Researcher: The target is the NusA-like transcription termination signal-binding factor from the DPANN group.

Target sequence: MTTLKYDLEVLGYMNYFKRVTKLNPKDCFTAGESIVFFAPEGKAGLAIGKNGQNVALLQDKLKKNIKVMEFGDDAEKLIANYVFPLKPASISISERSGKRIIEIKFNYPRERRSLLANTQTKLKQLKTIVNRYHPEIADLRVLQ

Starting minibinder: MKIAYLYKEGDYYVLSLEDKDIRFEIYFKRSGYSPSILNQAQELIRRLYEGNYGEPVEFEVEFVEQ

Backbone model:
């Protein structure tokens, strides 16, 4: 059972998302200085709009950075959807002392650097996303 | 018909409802523009699912004292 907590600000974000994209978001929350919207599976492109026009309008109206991604039923799919269009070489799970750790490997060093750049802002955001749906995952690590 | 539970937690009302494998908890304060707390809760359910009042929402709201 996943528990999602909303306040009126986040519900307002979801209403604006629907007005702009004509899609009901699967979920919405803030992560750092960004608002994350989960589009229905297969609908992230529709939500983003031609040339990103919907994202641009949302960013202008809400005064925050906008991340739109597809929802995923498991942690591996969430990670793959988050890093898209990058494709991890592997996403593996290890377990120690009843805690699960996810290890992400990329084919190219530039992809790894992209995820870890800017004091790991993207990786921190990804950890927040995974923790929201999969609190049993204790850590995410990016391998060399 | 599913039941949504409404209760107070500190300075907030909490509207708790379950849909499939997800529990939603909406934290809010009483609005003077709604005629009752139950009406306010129903409006929040509509906002959560549809963003308009033209589509039916099938939750009954039950106020729970603590």

Modeller: All structures and binding effects here are computed predictions, not measurements.

Researcher: The first trial is Ile26→Asn/Arg47→Pro. Binder Ile26 rests on target Leu11, while Arg47 grazes target Leu8, Leu11, Gly12 and Asn15. Is this a predicted improvement on the start?

Modeller: No, a large step backward, with no reliable bound arrangement. Proline probably disrupts the binder's helix, and asparagine suits a hydrophobic contact poorly.

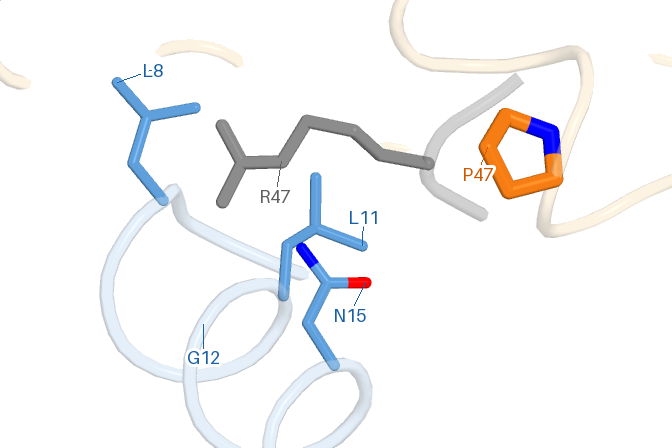
Arg47→Pro overlaid on the earlier pose, old side chain gray and new orange, with target Leu8, Leu11, Gly12 and Asn15 in blue. Dashes in these pictures mark polar contacts in a single prediction; a bond that most other predictions lack is treated as absent in the text.

Researcher: In Arg23→Gln/Tyr49→Gln/Glu50→Trp, Arg23 pairs backbones with target Thr2 and Leu4, Tyr49 has no stable contact, and Glu50's backbone bonds to target Lys18. How would you classify the predicted effect?

Modeller: Strongly detrimental. The binder finds no convincing placement, so contacts cannot identify the cause.

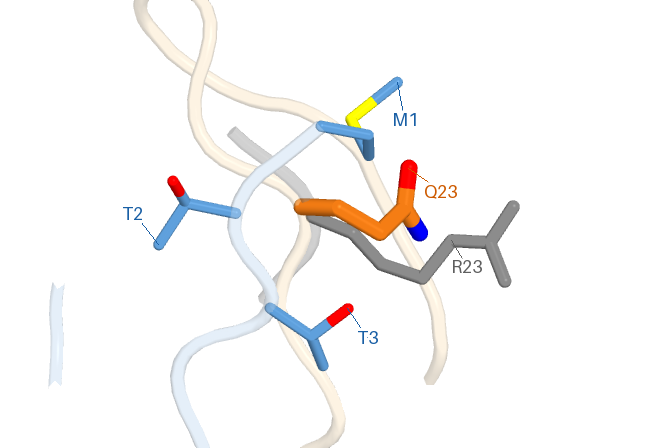
Arg23→Gln overlaid on the earlier pose, beside target Met1, Thr2 and Thr3.

Researcher: Does Asp21→Gly/Glu50→Arg/Asn52→Arg gain or lose affinity? The backbones of Asp21 and Glu50 bond to target Thr2 and Lys18 respectively; Asn52 lacks a steady partner.

Modeller: It gains greatly in predicted affinity and becomes the running best. From the helix, Arg52 forms a salt bridge with target Asp27, hydrogen-bonds to Tyr6 and the Lys26 backbone, and lies against Met14. Binder Gly21 and Arg50 only skim the target, so Arg52's reach and charge probably matter most, though the swaps came together.

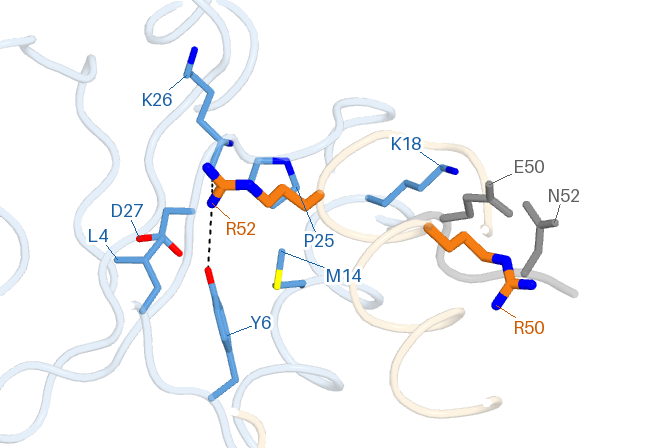
Asn52→Arg/Glu50→Arg, the old binder overlaid on the new pose, near target Tyr6, Met14, Lys18, Lys26 and Asp27.

Researcher: Does Ile22→Phe/Gly54→Tyr improve on the running best? Ile22 sits against target Leu4; Gly54, in a loop, brushes target Lys18 and Asn24.

Modeller: No, it's a predicted step backward. Phe22 touches target Thr2, Leu4 and Tyr133, and Tyr54 meets target Asn24, but Arg52's salt bridge disappears. The added bulk may shift the binder.

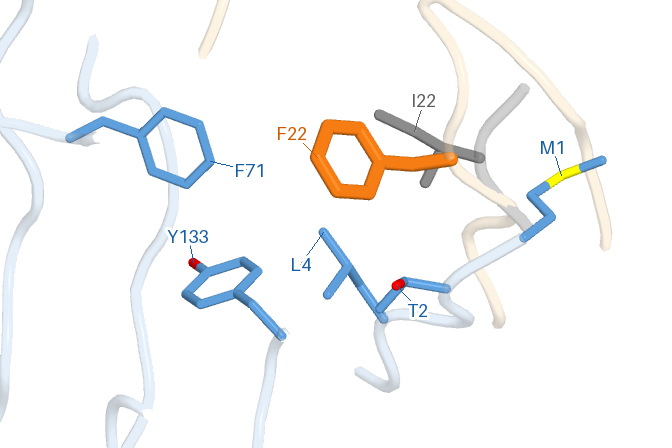
Ile22→Phe near target Thr2, Leu4 and Tyr133.

Researcher: Classify Ile22→Met/Tyr53→Ser, which replaces that same isoleucine and a helix tyrosine grazing target Asn24.

Modeller: Strongly detrimental, as modelled. Met22 touches target Thr2 and Leu4, and Ser53 still grazes Asn24. Binder Arg52 loses its bonds to target Tyr6 and Asp27, which may explain the drop.

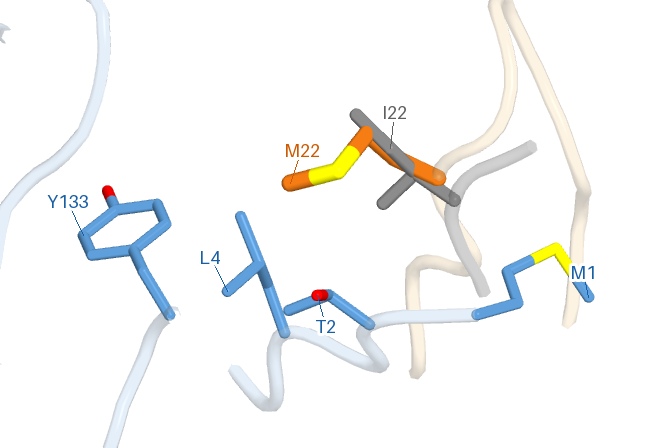
Ile22→Met near target Thr2, Leu4 and Tyr133.

Researcher: Does Ile22→Leu/Glu25→Leu/Ile26→Val gain or lose affinity? Along this strand, Ile22 meets target Leu4, Glu25 lies against target Thr3 and Lys5, and Ile26 skims target Tyr6 and Leu11.

Modeller: Neither; predicted affinity is about unchanged, and the running best stays. Leu22 adds target Thr2 and the other contacts persist. Position 25 pairs with the target through its backbone, which probably explains why leucine is tolerated.

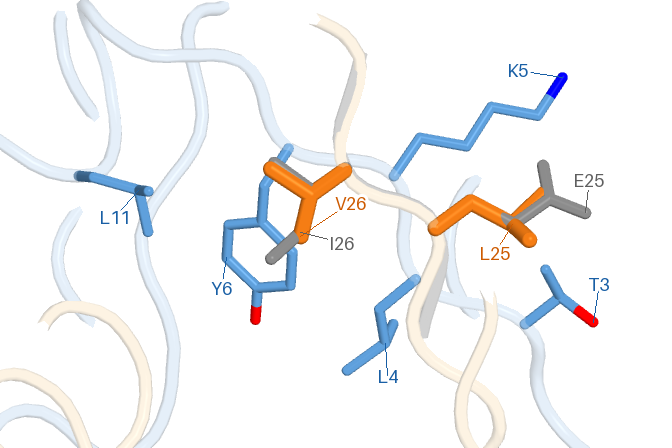
Glu25→Leu/Ile26→Val near target Thr3, Lys5, Tyr6 and Leu11.

Researcher: Is Ile22→Gln/Arg23→Phe/Leu48→Phe/Arg52→Trp an improvement? Ile22 and Arg23 line the target's first strand, Leu48 covers target Tyr6 and Leu11, and Arg52 holds target Asp27.

Modeller: No, predicted binding falls sharply. Gln22 bonds to target Thr2's backbone while Phe23 lets go of it, and Phe48 keeps leucine's partners. Trp52 reaches target Met14 and Lys26 but cannot form the salt bridge, a likely cost.

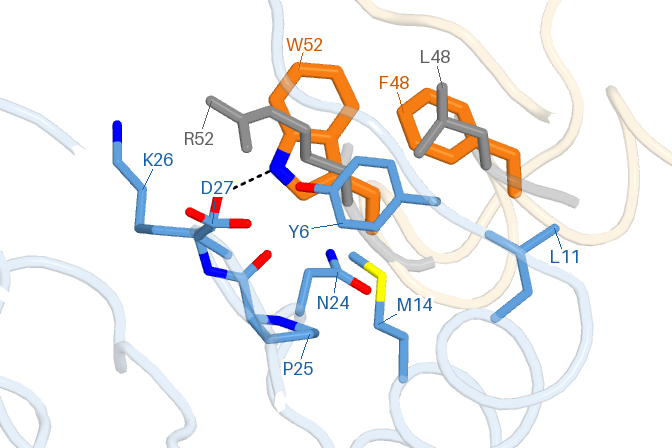
Arg52→Trp/Leu48→Phe near target Tyr6, Leu11, Met14 and Asp27.

Researcher: How would you class Leu44→Val/Leu48→Ser? In the helix, Leu44 rests on target Leu8, and Leu48 on target Tyr6 and Leu11.

Modeller: Strongly detrimental in the prediction, with no dependable complex. Shortening both side chains and making one polar probably strips hydrophobic cover from this patch.

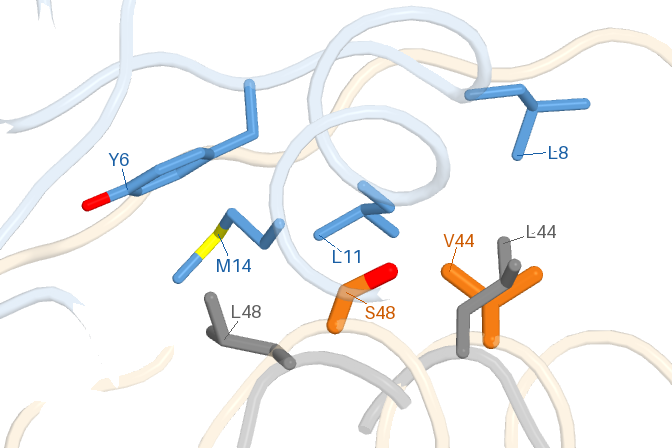
Leu48→Ser/Leu44→Val overlaid on the earlier pose, near target Tyr6, Leu8, Leu11 and Met14.

Researcher: Does Arg23→Glu/Leu44→Asn gain or lose? Arg23 touches target Thr3 and pairs with Thr2 and Leu4; Leu44 meets target Leu8.

Modeller: It loses predicted affinity. Glu23 bonds to target Thr3 but stops pairing with Thr2, and binder Arg52 loses its bonds to target Tyr6 and Asp27. Asn44 still meets Leu8, probably a poor partner for a polar amide.

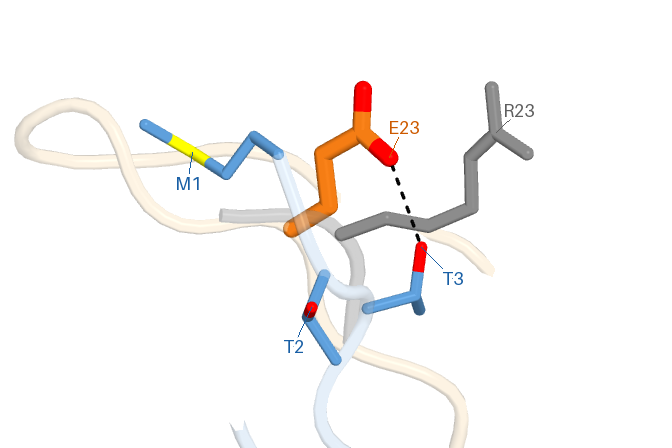
Arg23→Glu beside target Met1, Thr2 and Thr3.

Researcher: Is Gly51→Ala/Arg52→Ala an improvement? Gly51 skims target Met14, Asn24 and Pro25; Arg52 engages target Tyr6, Met14, Lys26 and Asp27.

Modeller: No, a large predicted step backward. Ala51 settles against Met14, but Ala52 hardly reaches the target. Losing arginine's polar network is the likely cause.

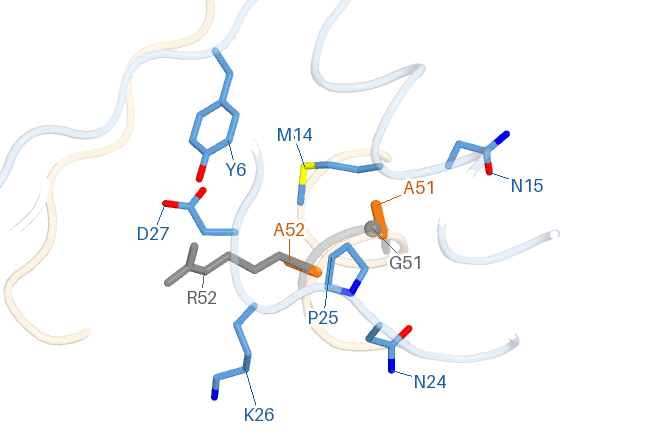
Arg52→Ala/Gly51→Ala near target Tyr6, Met14, Lys26 and Asp27.

Researcher: Classify Ile22→Leu/Glu25→Leu/Ile37→Val/Arg47→Gln. Ile22 touches target Leu4, Glu25 target Thr3 and Lys5, and Arg47 target Leu11; Ile37 has no lasting contact.

Modeller: Enhancing, as predicted, and it becomes the running best. Gln47 hydrogen-bonds to target Asn15, Leu22 shifts to target Thr2, Leu25 keeps its contacts and Val37 gains none. Binder Arg52 leaves target Met14. Both leucines appeared in a neutral trial, so Gln47's bond is a plausible, unproven contributor.

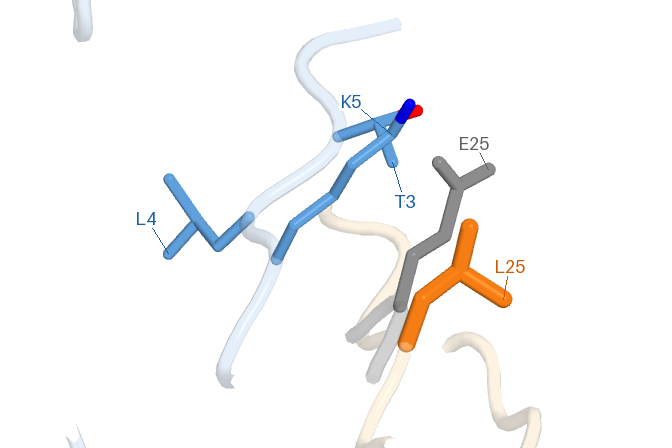
Glu25→Leu beside target Thr3, Leu4 and Lys5.

Researcher: Does Tyr12→Phe/Phe24→Trp gain or lose affinity? Tyr12 has no regular target partner; Phe24 leans on target Leu4.

Modeller: It loses modelled affinity. Phe12 stays uninvolved, Trp24 adds target Tyr6, and binder Leu22 leaves target Thr2. Binder Arg52 regains target Met14 but nears the positive Lys26, so repulsion may offset the added contacts.

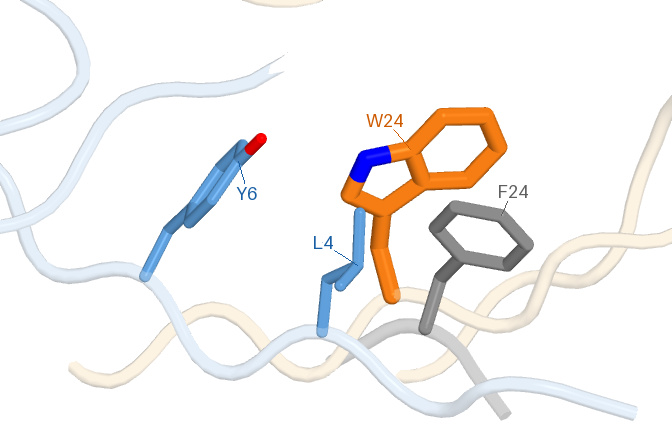
Phe24→Trp beside target Leu4 and Tyr6.

Researcher: Is Ile26→Val/Phe59→Leu an improvement? Ile26 now rests on target Tyr6; Phe59, on the binder's last strand, makes no steady contact.

Modeller: Yes, a large predicted improvement, and the new running best. Val26 meets target Leu8, while Leu59 stays off the interface. Binder Gly21, Gln40 and Leu44 gain target Thr2, Leu11 and Val10 respectively, though Phe24 leaves target Leu4. Smaller side chains may let the binder reseat, but Val26 also appeared in a neutral trial, so it cannot take sole credit.

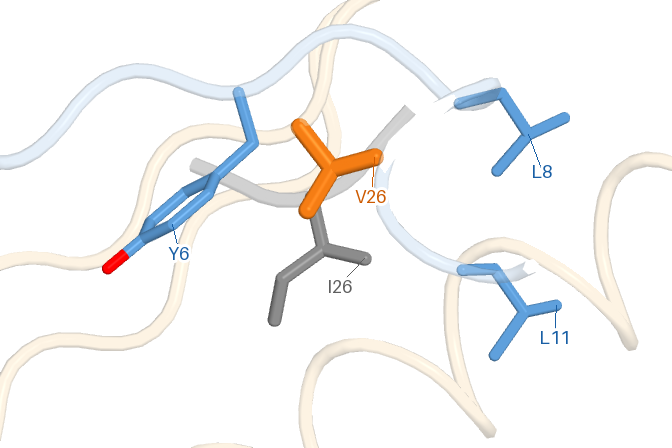
Ile26→Val near target Tyr6, Leu8 and Leu11.

Researcher: Classify Glu18→Thr/Phe24→Tyr/Leu48→Glu/Arg52→Tyr. Glu18 touches target Met1, Phe24 target Tyr6, and Leu48 target Tyr6 and Met14. Arg52 now bonds to target Lys26, Asp27 and Tyr133.

Modeller: Strongly detrimental to predicted binding; no trustworthy pose emerges. Putting a charge on the hydrophobic patch and removing the salt bridge could both contribute.

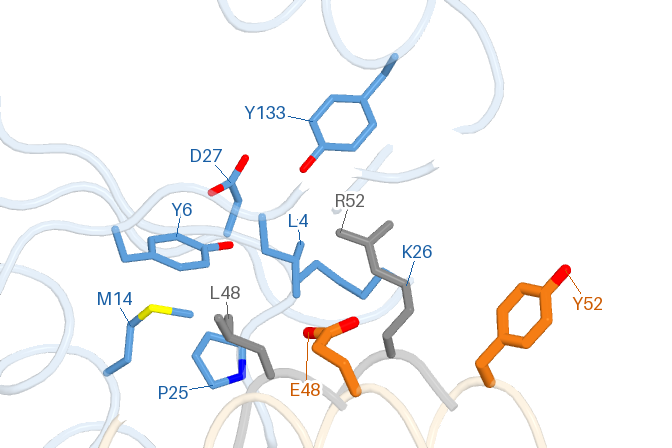
Leu48→Glu/Arg52→Tyr near target Tyr6, Met14, Asp27 and Tyr133.

Researcher: Does Arg23→Lys/Gln40→His gain or lose? Arg23 contacts target Met1 through Leu4; Gln40, in the helix, lies against target Leu8 and Leu11.

Modeller: Neither; computed affinity is about the same, and the running best stays. Lys23 preserves the backbone pairing and His40 touches both leucines, which probably makes them adequate substitutes.

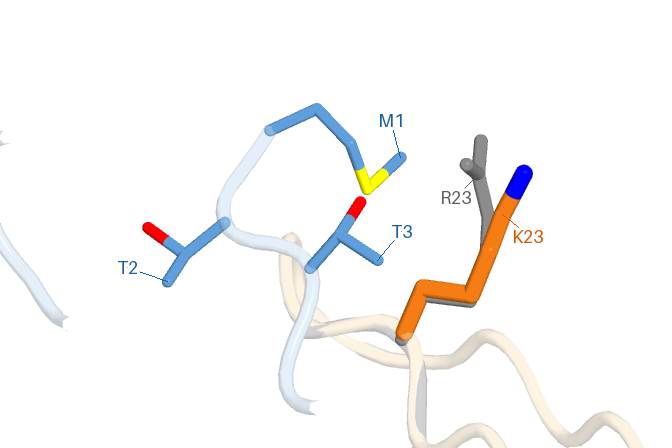
Arg23→Lys beside target Met1, Thr2 and Thr3.

Researcher: Is Glu18→Asn/Tyr27→Phe/Phe28→Tyr/Gln40→Ile an improvement? Glu18 meets target Met1, Tyr27 target Lys5 and Tyr6, Phe28 target Leu8, and Gln40 target Leu8 and Leu11.

Modeller: No, it's predicted to be far worse. Phe27 extends the backbone pairing to Leu8, which Tyr28 still touches, but Asn18 only brushes Met1 and Ile40 disengages. Those losses may outweigh the longer pairing.

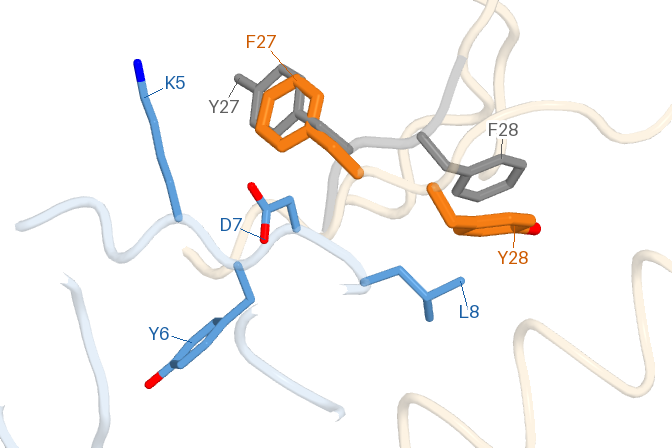
Tyr27→Phe/Phe28→Tyr beside target Lys5, Tyr6, Asp7 and Leu8.

Researcher: Classify Glu18→Tyr/Leu25→Tyr/Glu43→Met/Arg52→Tyr. Glu18 touches target Met1, Leu25 lines the target strand, Glu43 grazes target Leu11, and Arg52 bonds to target Lys26, Asp27 and Tyr133.

Modeller: Strongly detrimental, as modelled. Tyr18 and Tyr25 retain their partners, and Met43 has none. Tyr52 lies against target Leu4 and Lys26 without the Asp27 and Tyr133 bonds, probably an important loss.

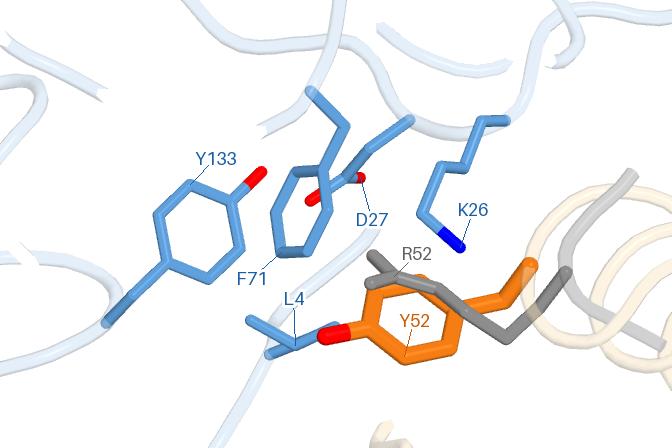
Arg52→Tyr near target Leu4, Lys26, Asp27 and Tyr133.

Researcher: Which design is best overall?

Modeller: The one carrying Asp21→Gly/Ile22→Leu/Glu25→Leu/Ile26→Val/Ile37→Val/Arg47→Gln/Glu50→Arg/Asn52→Arg/Phe59→Leu. It is predicted to bind far better than the start, with a confidently modelled interface.

Final sequence: MKIAYLYKEGDYYVLSLEDKGLRFLVYFKRSGYSPSVLNQAQELIRQLYRGRYGEPVELEVEFVEQ

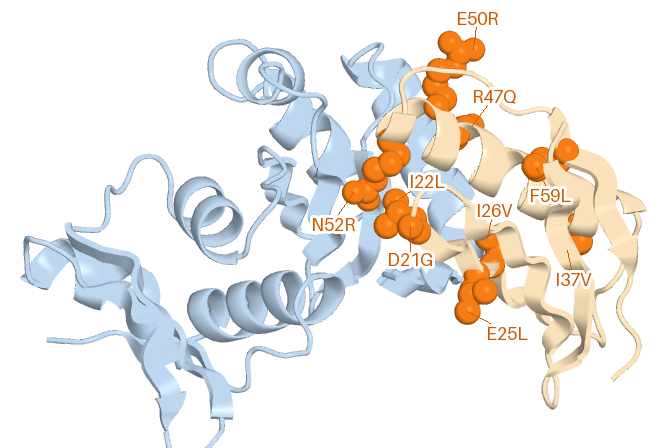
The final complex, target pale blue and binder pale orange, with side chains that differ from the start as orange spheres.

Researcher: What does this target want from a binder?

Modeller: The predictions favor backbone pairing between binder positions 21 to 27 and target Thr2, Leu4 and Tyr6, with arginine or lysine at 23, Phe24 against target Tyr6, and compact Val26 beside target Leu8. On the binder's helix, they favor leucines at 44 and 48 over target Tyr6, Val10, Leu11 and Met14, glutamine or histidine at 40, and Gln47 bonding to target Asn15. Most consistently, they favor a long, positive Arg52 reaching target Asp27.

They disfavor replacing that arginine, polar residues at 44 or 48, proline in the helix, and larger aromatics at 22 or 24. Every trial combines swaps, so each of these preferences remains an inference.